Client: Let's start with the surface this nanobody covers. The target is a phage tail protein, possibly only one domain of it, and I'd like to know which part the binder sits on. Here are both chains.
Target: MAITFTNHLNTNILSPLEALIVAEFSQSVSYDTDYVQRGTNWFNLLPISDNVEEEHASSHTRSYEVLIQYYRMVSGQYRKDTHIDTVASIMERLKRLIRENTSHESYFFNGRVENINYQPEVGDMSPDVLLVEATFTANVFEVV
Starting binder: EVQLVESGGGLVQAGGSLRLSCVASGITIGDHNMAWYRQPPGNERDWVATILGEKLVYADSVKGRFTVSRDNAKNTLYLQMNSLEPEDTATYYCWDLNNRIWGQGTLVTVSS

Predicted starting complex, target first:
């Protein structure tokens, strides 16, 4: 008989984080591991790590790290400085959203944006796309 | 400075009841996830119950006998312990999950 488990990454982190982003920005959220164009602007969530912070016989507190990637298409007629200002505004709005939701129901707590990288290393990507990454970290209480 | 101070421990006969209190200062207790842990003599500290937002979660060993609650006006977390057994003998600790702060503990002794 298979073990019983909960997918805490999905249930406690990815789904609630997506819900917050969709509600605030009305933007689609994807989970691609490599670049996939999903429209003119979108968020992508990329899970990074799951580490134990507190360990007791029947309970753990874990720390999850997720990259929140924001992609934005730039067109030939629009100046990049206009798009960069828009991206910066999106990132400031994201920071505020997370600050107002450091604990989200019973899903996670101590949610925070640790870092925003406006110049992330990119692979093979269209020259007409801007990417900005925010590092999200949060805690989850787990019964073990 | 955040402080958690437990009280209400003592000696009680098996089958009896006790209510533990944890008074918080330096935080608003209603804004934090809070838990009770216990450490039996000579053993490791182990989990008893947690409030995650409005959700209450209990260890199997205490489910149905213990109830966690809080009073935001008094900034106090409670643990109501009913149908106590000698195996419940331990030092009970309040824990603030958000700040990772322990209280000093209160001793509960259950005699047969």
């Amino acid at each position: 008989m298979a073990i019983t488990f909960t997918n805490h990454l999905n249930t406690n982190i990815l789904s609630p984080l997506e819900a917050l982003i969709v509600a605030e920005f009305s933007q689609s959220v994807s989970y691609d591991t490599d670049y996939v164009q999903r429209g003119t602007n979108w968020f992508n969530l990329l899970p990074i790590s799951d580490n134990v912070e507190e360990e007791h016989a029947s309970s753990h507190t874990r720390s999850y790290e997720v990259l929140i990637q924001y992609y934005r298409m730039v067109s030939g007629q629009y100046r990049k400085d206009t798009h960069i200002d828009t991206v910066a505004s999106i990132m400031e709005r994201l920071k505020r959203l997370i600050r107002e939701n450091t604990s989200h129901e019973s899903y996670f707590f101590n949610g925070r944006v640790e870092n925003i990288n406006y110049q992330p290393e990119v692979g093979d990507m269209s020259p007409d796309v801007l990417l900005v990454e925010a590092t999200f970290t949060a805690n989850v209480f787990e019964v073990v | 400075e955040v402080q958690l101070v437990e009280s209400g421990g003592g000696l009680v006969q098996a089958g009896g009841s006790l209510r533990l209190s944890c008074v918080a200062s330096g935080i608003t207790i209603g804004d934090h996830n809070m838990a009770w842990y216990r450490q039996p003599p000579g053993n490791e500290r182990d989990w008893v119950a947690t409030i995650l937002g409005e959700k209450l979660v209990y260890a199997d060993s205490v489910k149905g006998r213990f109830t966690v609650s809080r009073d935001n006006a008094k900034n106090t977390l409670y643990l109501q312990m009913n149908s106590l057994e000698p195996e419940d003998t331990a030092t009970y600790y309040c824990w603030d999950l958000n700040n990772r702060i322990w209280g000093q503990g209160t001793l509960v002794t259950v005699s047969s």

Consultant: It covers a patch made of strand residues E54, H56, S59, T61, F141 and V143, together with two loop stretches, A57-S58 and S103 to N110. The patch is mixed: greasy at F109 and F141, polar around the serines, and negatively charged at E53, E54 and E105. Binder residues are numbered sequentially along the chain shown, not by an antibody scheme.

Client: How does the starting binder hold on to that?

Consultant: Much of the modelled contact comes from the framework. The binder's Y37 and W102 lie against the target's H56, Y37 also hydrogen-bonds to S59, D46 hydrogen-bonds to S58, and W47 covers S58, S59, F141 and V143. In CDR2, T50 and L52 touch F141, and K55 rests on S106. In CDR3, W95 sits on E54, L97 on F109 and F141, the backbone of N98 hydrogen-bonds to N110, and R100 forms a salt bridge with E53 and E54. All of this is computed: the structures and the effect of every change are model predictions, not laboratory measurements, so whether any version really binds is unknown.

Client: First round: N33->K, in CDR1. What does it do to the interaction with the target?

Consultant: It is predicted to loosen it, so the starting design remains the current lead. N33 makes only slight contact with the target's F109, and with lysine the model cannot settle on a reliable placement. Perhaps a charged side chain gains little beside a greasy ring, but so small an original contact explains the result only weakly.

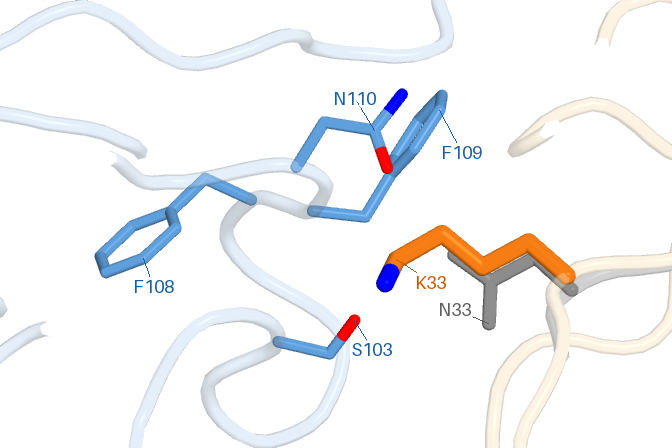
Close-up of N33->K, with the old side chain in gray, the new one in orange and target residues S103, F108, F109 and N110 in blue. Throughout, dashed lines are the polar contacts of just the one model drawn; the discussion ignores those that don't recur across predictions.

Client: Next, R100->E, in CDR3. Does this variant lose affinity for the target?

Consultant: No, it gains affinity by a wide margin in the prediction, and it becomes the current lead. The contacts point the other way. R100 pairs its positive charge with the target's E53 and E54, whereas E100 brings a negative charge close to those same two glutamates. Nothing in the modelled contacts accounts for the gain.

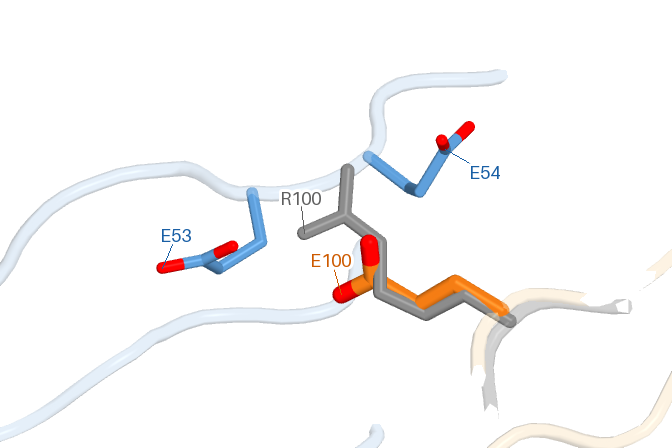
Close-up of R100->E beside target residues E53 and E54.

Client: With E100 in place, take N98->T, also in CDR3. Would you expect it to help this binder engage the target?

Consultant: No, it should hinder engagement severely, and the current lead stays. N98 hydrogen-bonds to the target's N110 through both its backbone and its side chain. With threonine, no dependable pose emerges. Threonine is polar too, but it lacks asparagine's amide group, which may be what this spot relies on.

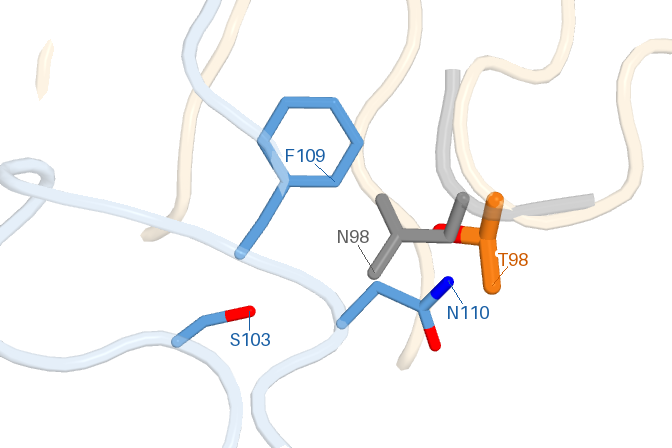
Close-up of N98->T with target residues S103, F109 and N110.

Client: Same position, different residue: N98->Y. What does that do to the interaction?

Consultant: It is predicted to loosen it greatly, and the lead is unchanged. The same pair of hydrogen bonds to the target's N110 is at stake, and the model again finds no placement it trusts. Tyrosine can hydrogen-bond, but it is far larger than asparagine and also has no amide, so it is probably a poor stand-in.

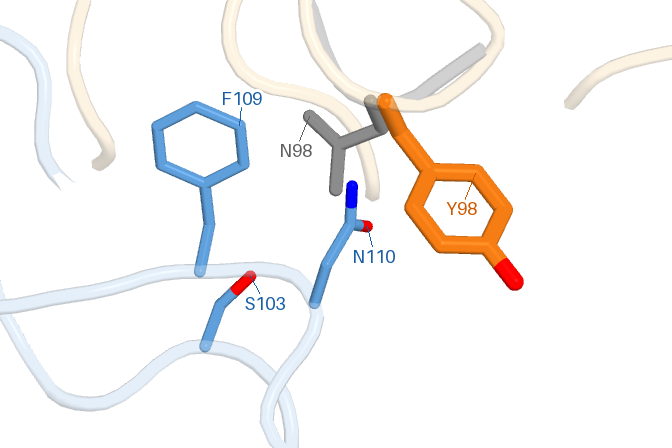
Close-up of N98->Y, laid onto the earlier design's pose, with target residues S103, F109 and N110.

Client: Over to CDR2, with L52->P. Does this variant lose affinity?

Consultant: Yes, a large loss is predicted, and the lead stands. In the current lead, L52 lies against the target's S106 and F141. With proline, the computed position of the binder is no longer reliable. Proline is greasy but smaller and more rigid, so it may fail to fill leucine's place or may disturb the loop.

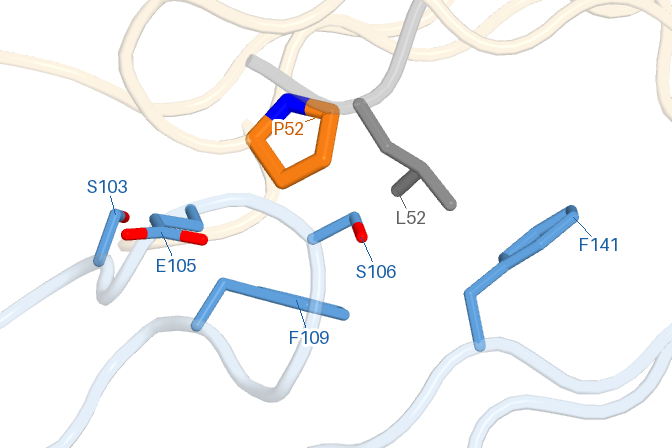
Close-up of L52->P with target residues S103, E105, S106, F109 and F141.

Client: Back to CDR3 for N98->I. Would you expect it to help engagement?

Consultant: No, it should hinder it badly, and the lead is kept. Isoleucine's side chain cannot hydrogen-bond at all, so the side-chain bond from N98 to the target's N110 has no replacement. The model offers no trustworthy pose. Threonine, tyrosine and isoleucine differ in size and polarity, but all three lack the amide.

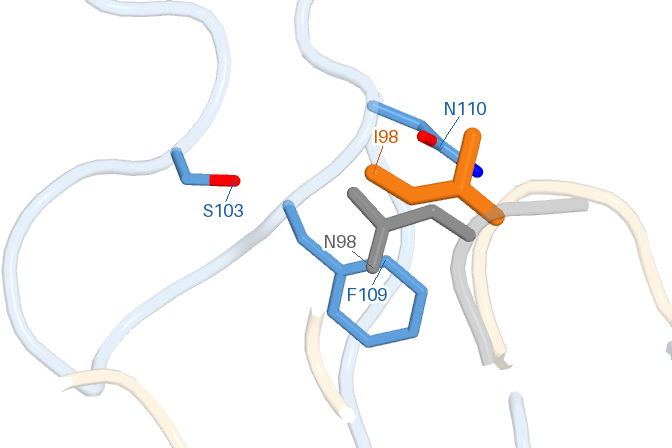
Close-up of N98->I, laid onto the earlier design's pose, with target residues S103, F109 and N110.

Client: Now T50->F, in CDR2. What happens to the interaction?

Consultant: The prediction is that it weakens markedly, so the lead does not move. T50 is a small side chain resting on the target's F141. A second aromatic ring might look like a natural partner for that phenylalanine, yet the model loses confidence in the pose. The likeliest reason is bulk: there may be no room for a larger side chain.

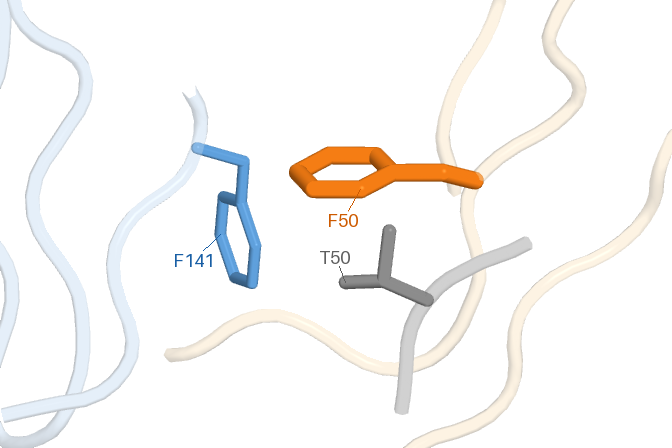
Close-up of T50->F beside target residue F141.

Client: L97->I, in CDR3, looks like a mild swap. Does the variant lose affinity?

Consultant: Yes, and heavily, according to the prediction; the current lead stays. L97 sits against the target's F109 and F141. Isoleucine is just as greasy, yet the binding pose becomes uncertain. Lost greasiness therefore cannot be the reason; the different branching of the side chain may matter.

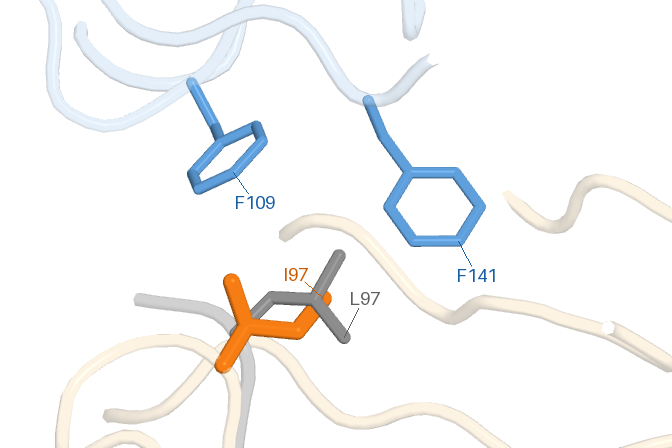
Close-up of L97->I with target residues F109 and F141.

Client: This round pairs two changes, N33->I in CDR1 and L52->T in CDR2. Would you expect them to help the binder engage?

Consultant: No, together they should hinder it strongly, and neither is carried forward. In the lead, N33 only grazes the target's S103 and F109, while L52 covers S106 and F141. In the variant the binder is modelled elsewhere, with I33 against M73 and V74 and T52 against M73. Threonine gives up some of leucine's greasy surface, but this round alone cannot say which change moves the binder.

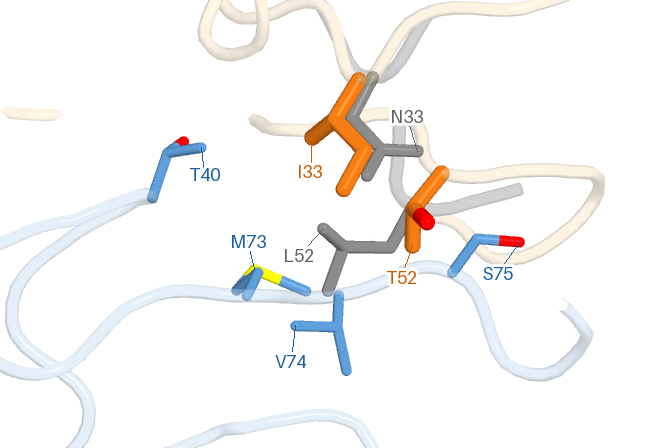
Close-up of N33->I with L52->T, the old binder laid onto the new pose, with target residues T40, M73, V74 and S75.

Client: Next is G53->E, in CDR2. What does it do to the interaction?

Consultant: It is expected to loosen it substantially, so the lead holds. G53 has only a light touch on the target's E105. Glutamate would put a negative charge near another negative charge, and repulsion is a plausible cause. The model gives no reliable pose to check that against.

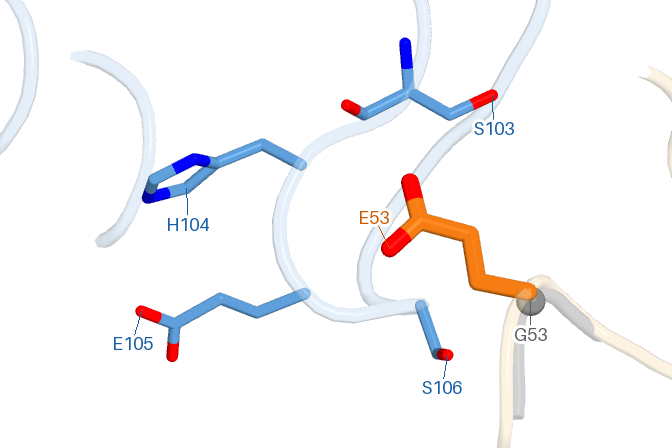
Close-up of G53->E with target residues S103, H104, E105 and S106.

Client: Now N33->I by itself. Does it lose affinity for the target?

Consultant: Yes, a large loss is predicted, and the lead remains. The asparagine's faint contacts with the target's S103 and F109 disappear, the binder shifts to a different pose, and I33 has no lasting contact there. So this change is enough to do harm without L52->T. Isoleucine swaps a polar side chain for a purely greasy one, which may suit this spot poorly.

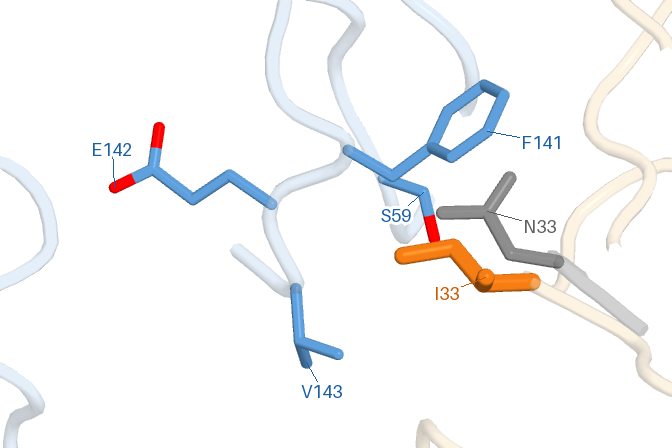
Close-up of N33->I, the old binder laid onto the new pose, with target residues S59, F141, E142 and V143.

Client: Another pair: G53->H in CDR2 and L97->V in CDR3. Would you expect these to help?

Consultant: No, engagement should suffer badly, and both are dropped. G53 lightly meets the target's E105, and L97 covers F109 and F141; with both replaced, no placement is dependable. Valine is smaller than leucine and may cover those rings less well. Histidine's share of the damage cannot be separated out.

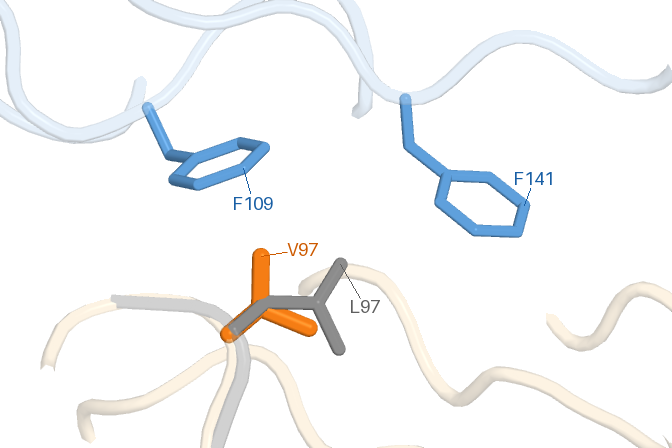
Close-up of L97->V, laid onto the earlier design's pose, with target residues F109 and F141.

Client: And L52->A in CDR2 with L97->K in CDR3. What do they do to the interaction?

Consultant: Together they are predicted to loosen it greatly, leaving the lead as it was. Both original leucines touch the target's F141; L52 also reaches S106, and L97 reaches F109. Alanine offers much less greasy surface, and lysine puts a charge where the target is aromatic. Either could plausibly hurt, but the pair does not show which matters more, and the pose is unreliable.

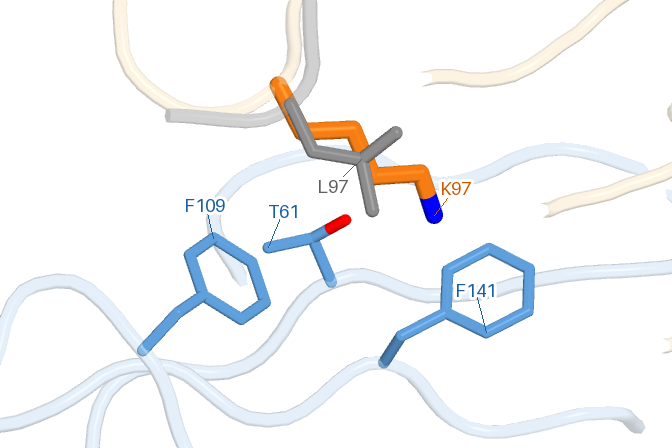
Close-up of L97->K, laid onto the earlier design's pose, with target residues T61, F109 and F141.

Client: G53->S, in CDR2, is a smaller step. Does this variant lose affinity?

Consultant: No, affinity is predicted to stay about the same, so the lead is not replaced. Serine makes the same faint contact with the target's E105 as glycine did. It is small and uncharged, which probably explains why it is tolerated.

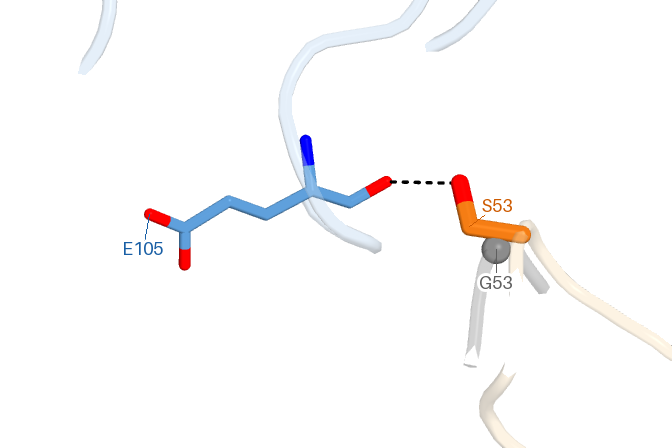
Close-up of G53->S beside target residue E105.

Client: Now G53->S again, joined by N33->Y in CDR1. Would you expect the pair to help engagement?

Consultant: Yes, it should help, and the design with both changes becomes the current lead. N33 had only brushed the target's S103 and F109. Y33's side chain hydrogen-bonds to the backbone of E105 and F108 and lies against S106, F108 and F109. S53 now rests on E105, and N98 gains a hydrogen bond to S103 and contact with F109. Since G53->S alone changed little, the tyrosine, both aromatic and polar, is the likelier source of the gain, though it was not tried alone.

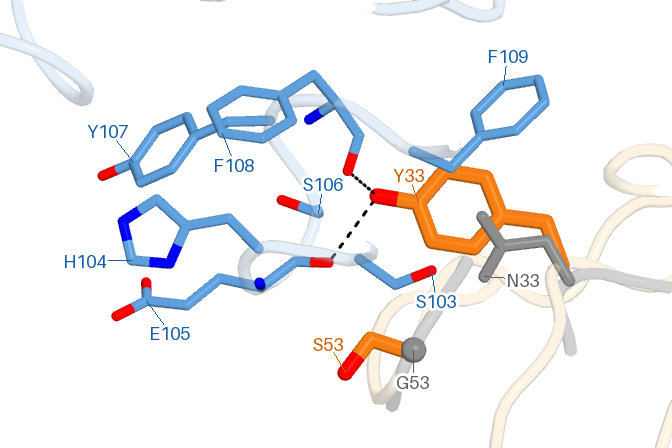
Close-up of N33->Y with G53->S, with target residues S103 to F109.

Client: Position 100 again, this time E100->N. What does that do to the interaction?

Consultant: It is predicted to tighten it, and N100 joins the current lead. E100 held a negative charge near the target's E53 and E54; N100 is neutral and only skims E54. Relief from repulsion is a reasonable inference, though it leaves the earlier gain from arginine to glutamate unexplained. N98 loses its side-chain hydrogen bond to N110 here but keeps the backbone one.

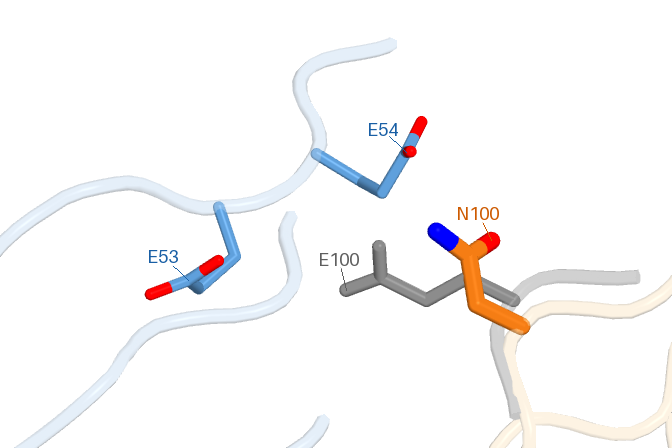
Close-up of E100->N beside target residues E53 and E54.

Client: Then Y33->L in CDR1 with N98->Y in CDR3. Does this variant lose affinity?

Consultant: Yes, a large loss is predicted, and neither change is kept. Y33 bonds to the target's backbone at E105, Y107 and F108 and covers S106, F108 and F109; leucine cannot make those hydrogen bonds. N98 bonds to S103 and N110 and touches F109. The new pose is unreliable, and because N98->Y also failed alone in an earlier lead, the harm cannot be pinned on leucine.

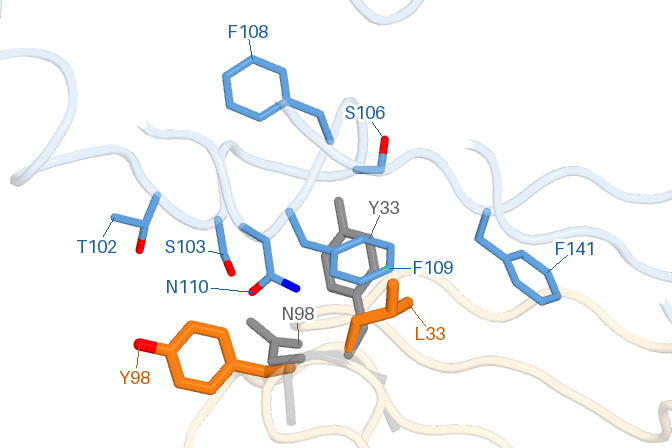
Close-up of Y33->L with N98->Y, laid onto the earlier design's pose, with target residues including S103, S106, F108, F109 and N110.

Client: Which design stands at the end of the rounds?

Consultant: The one carrying N33->Y, G53->S and, at position 100, asparagine in place of the original arginine. It is predicted to bind far better than the start, and its modelled interface is confident.
Final binder: EVQLVESGGGLVQAGGSLRLSCVASGITIGDHYMAWYRQPPGNERDWVATILSEKLVYADSVKGRFTVSRDNAKNTLYLQMNSLEPEDTATYYCWDLNNNIWGQGTLVTVSS

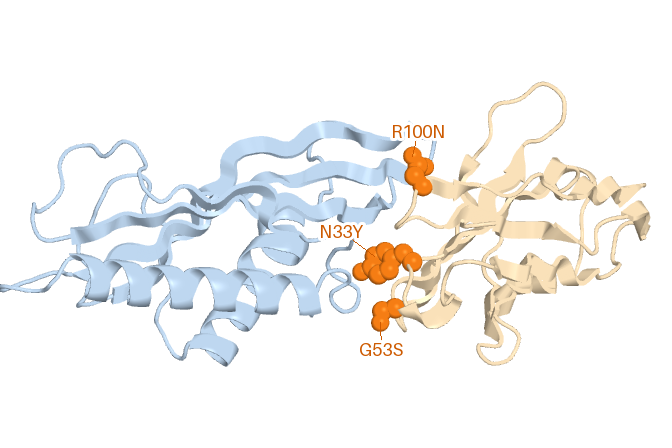
The whole final complex, target in pale blue and binder in pale orange, with the side chains that differ from the start as orange spheres.

Client: So what does this target want from a binder?

Consultant: The predictions favor leucine at 97 and 52, facing F141, with F109 beside 97 and S106 beside 52. At 97, isoleucine fails alone, and valine and lysine fail in pairs, so greasiness by itself is not enough. At 52, proline fails alone, while threonine and alanine were tried only in losing pairs. Position 50 favors a small residue such as threonine over phenylalanine.

Client: And the polar positions?

Consultant: Keep asparagine at 98, where threonine, tyrosine and isoleucine all fail. At 33, tyrosine looks best, since it can both hydrogen-bond to the 105-108 loop and lie against its phenylalanines, though its gain came alongside serine at 53. Lysine and isoleucine do worse there, and leucine remains unresolved. At 53, stay small and uncharged: glycine and serine are about equal, glutamate is harmful, and histidine is unclear. At 100, neutral asparagine is favored beside E53 and E54, over glutamate and, by way of glutamate, over arginine. An apparent salt bridge is therefore no guarantee of a better prediction.

Client: What about the framework?

Consultant: Y37, D46, W47 and W102 carry much of the modelled contact around H56 to S59, F141 and V143, with K55 and W95 adding to it from the loops. None of these was varied, so keeping them is the cautious choice rather than a tested lesson.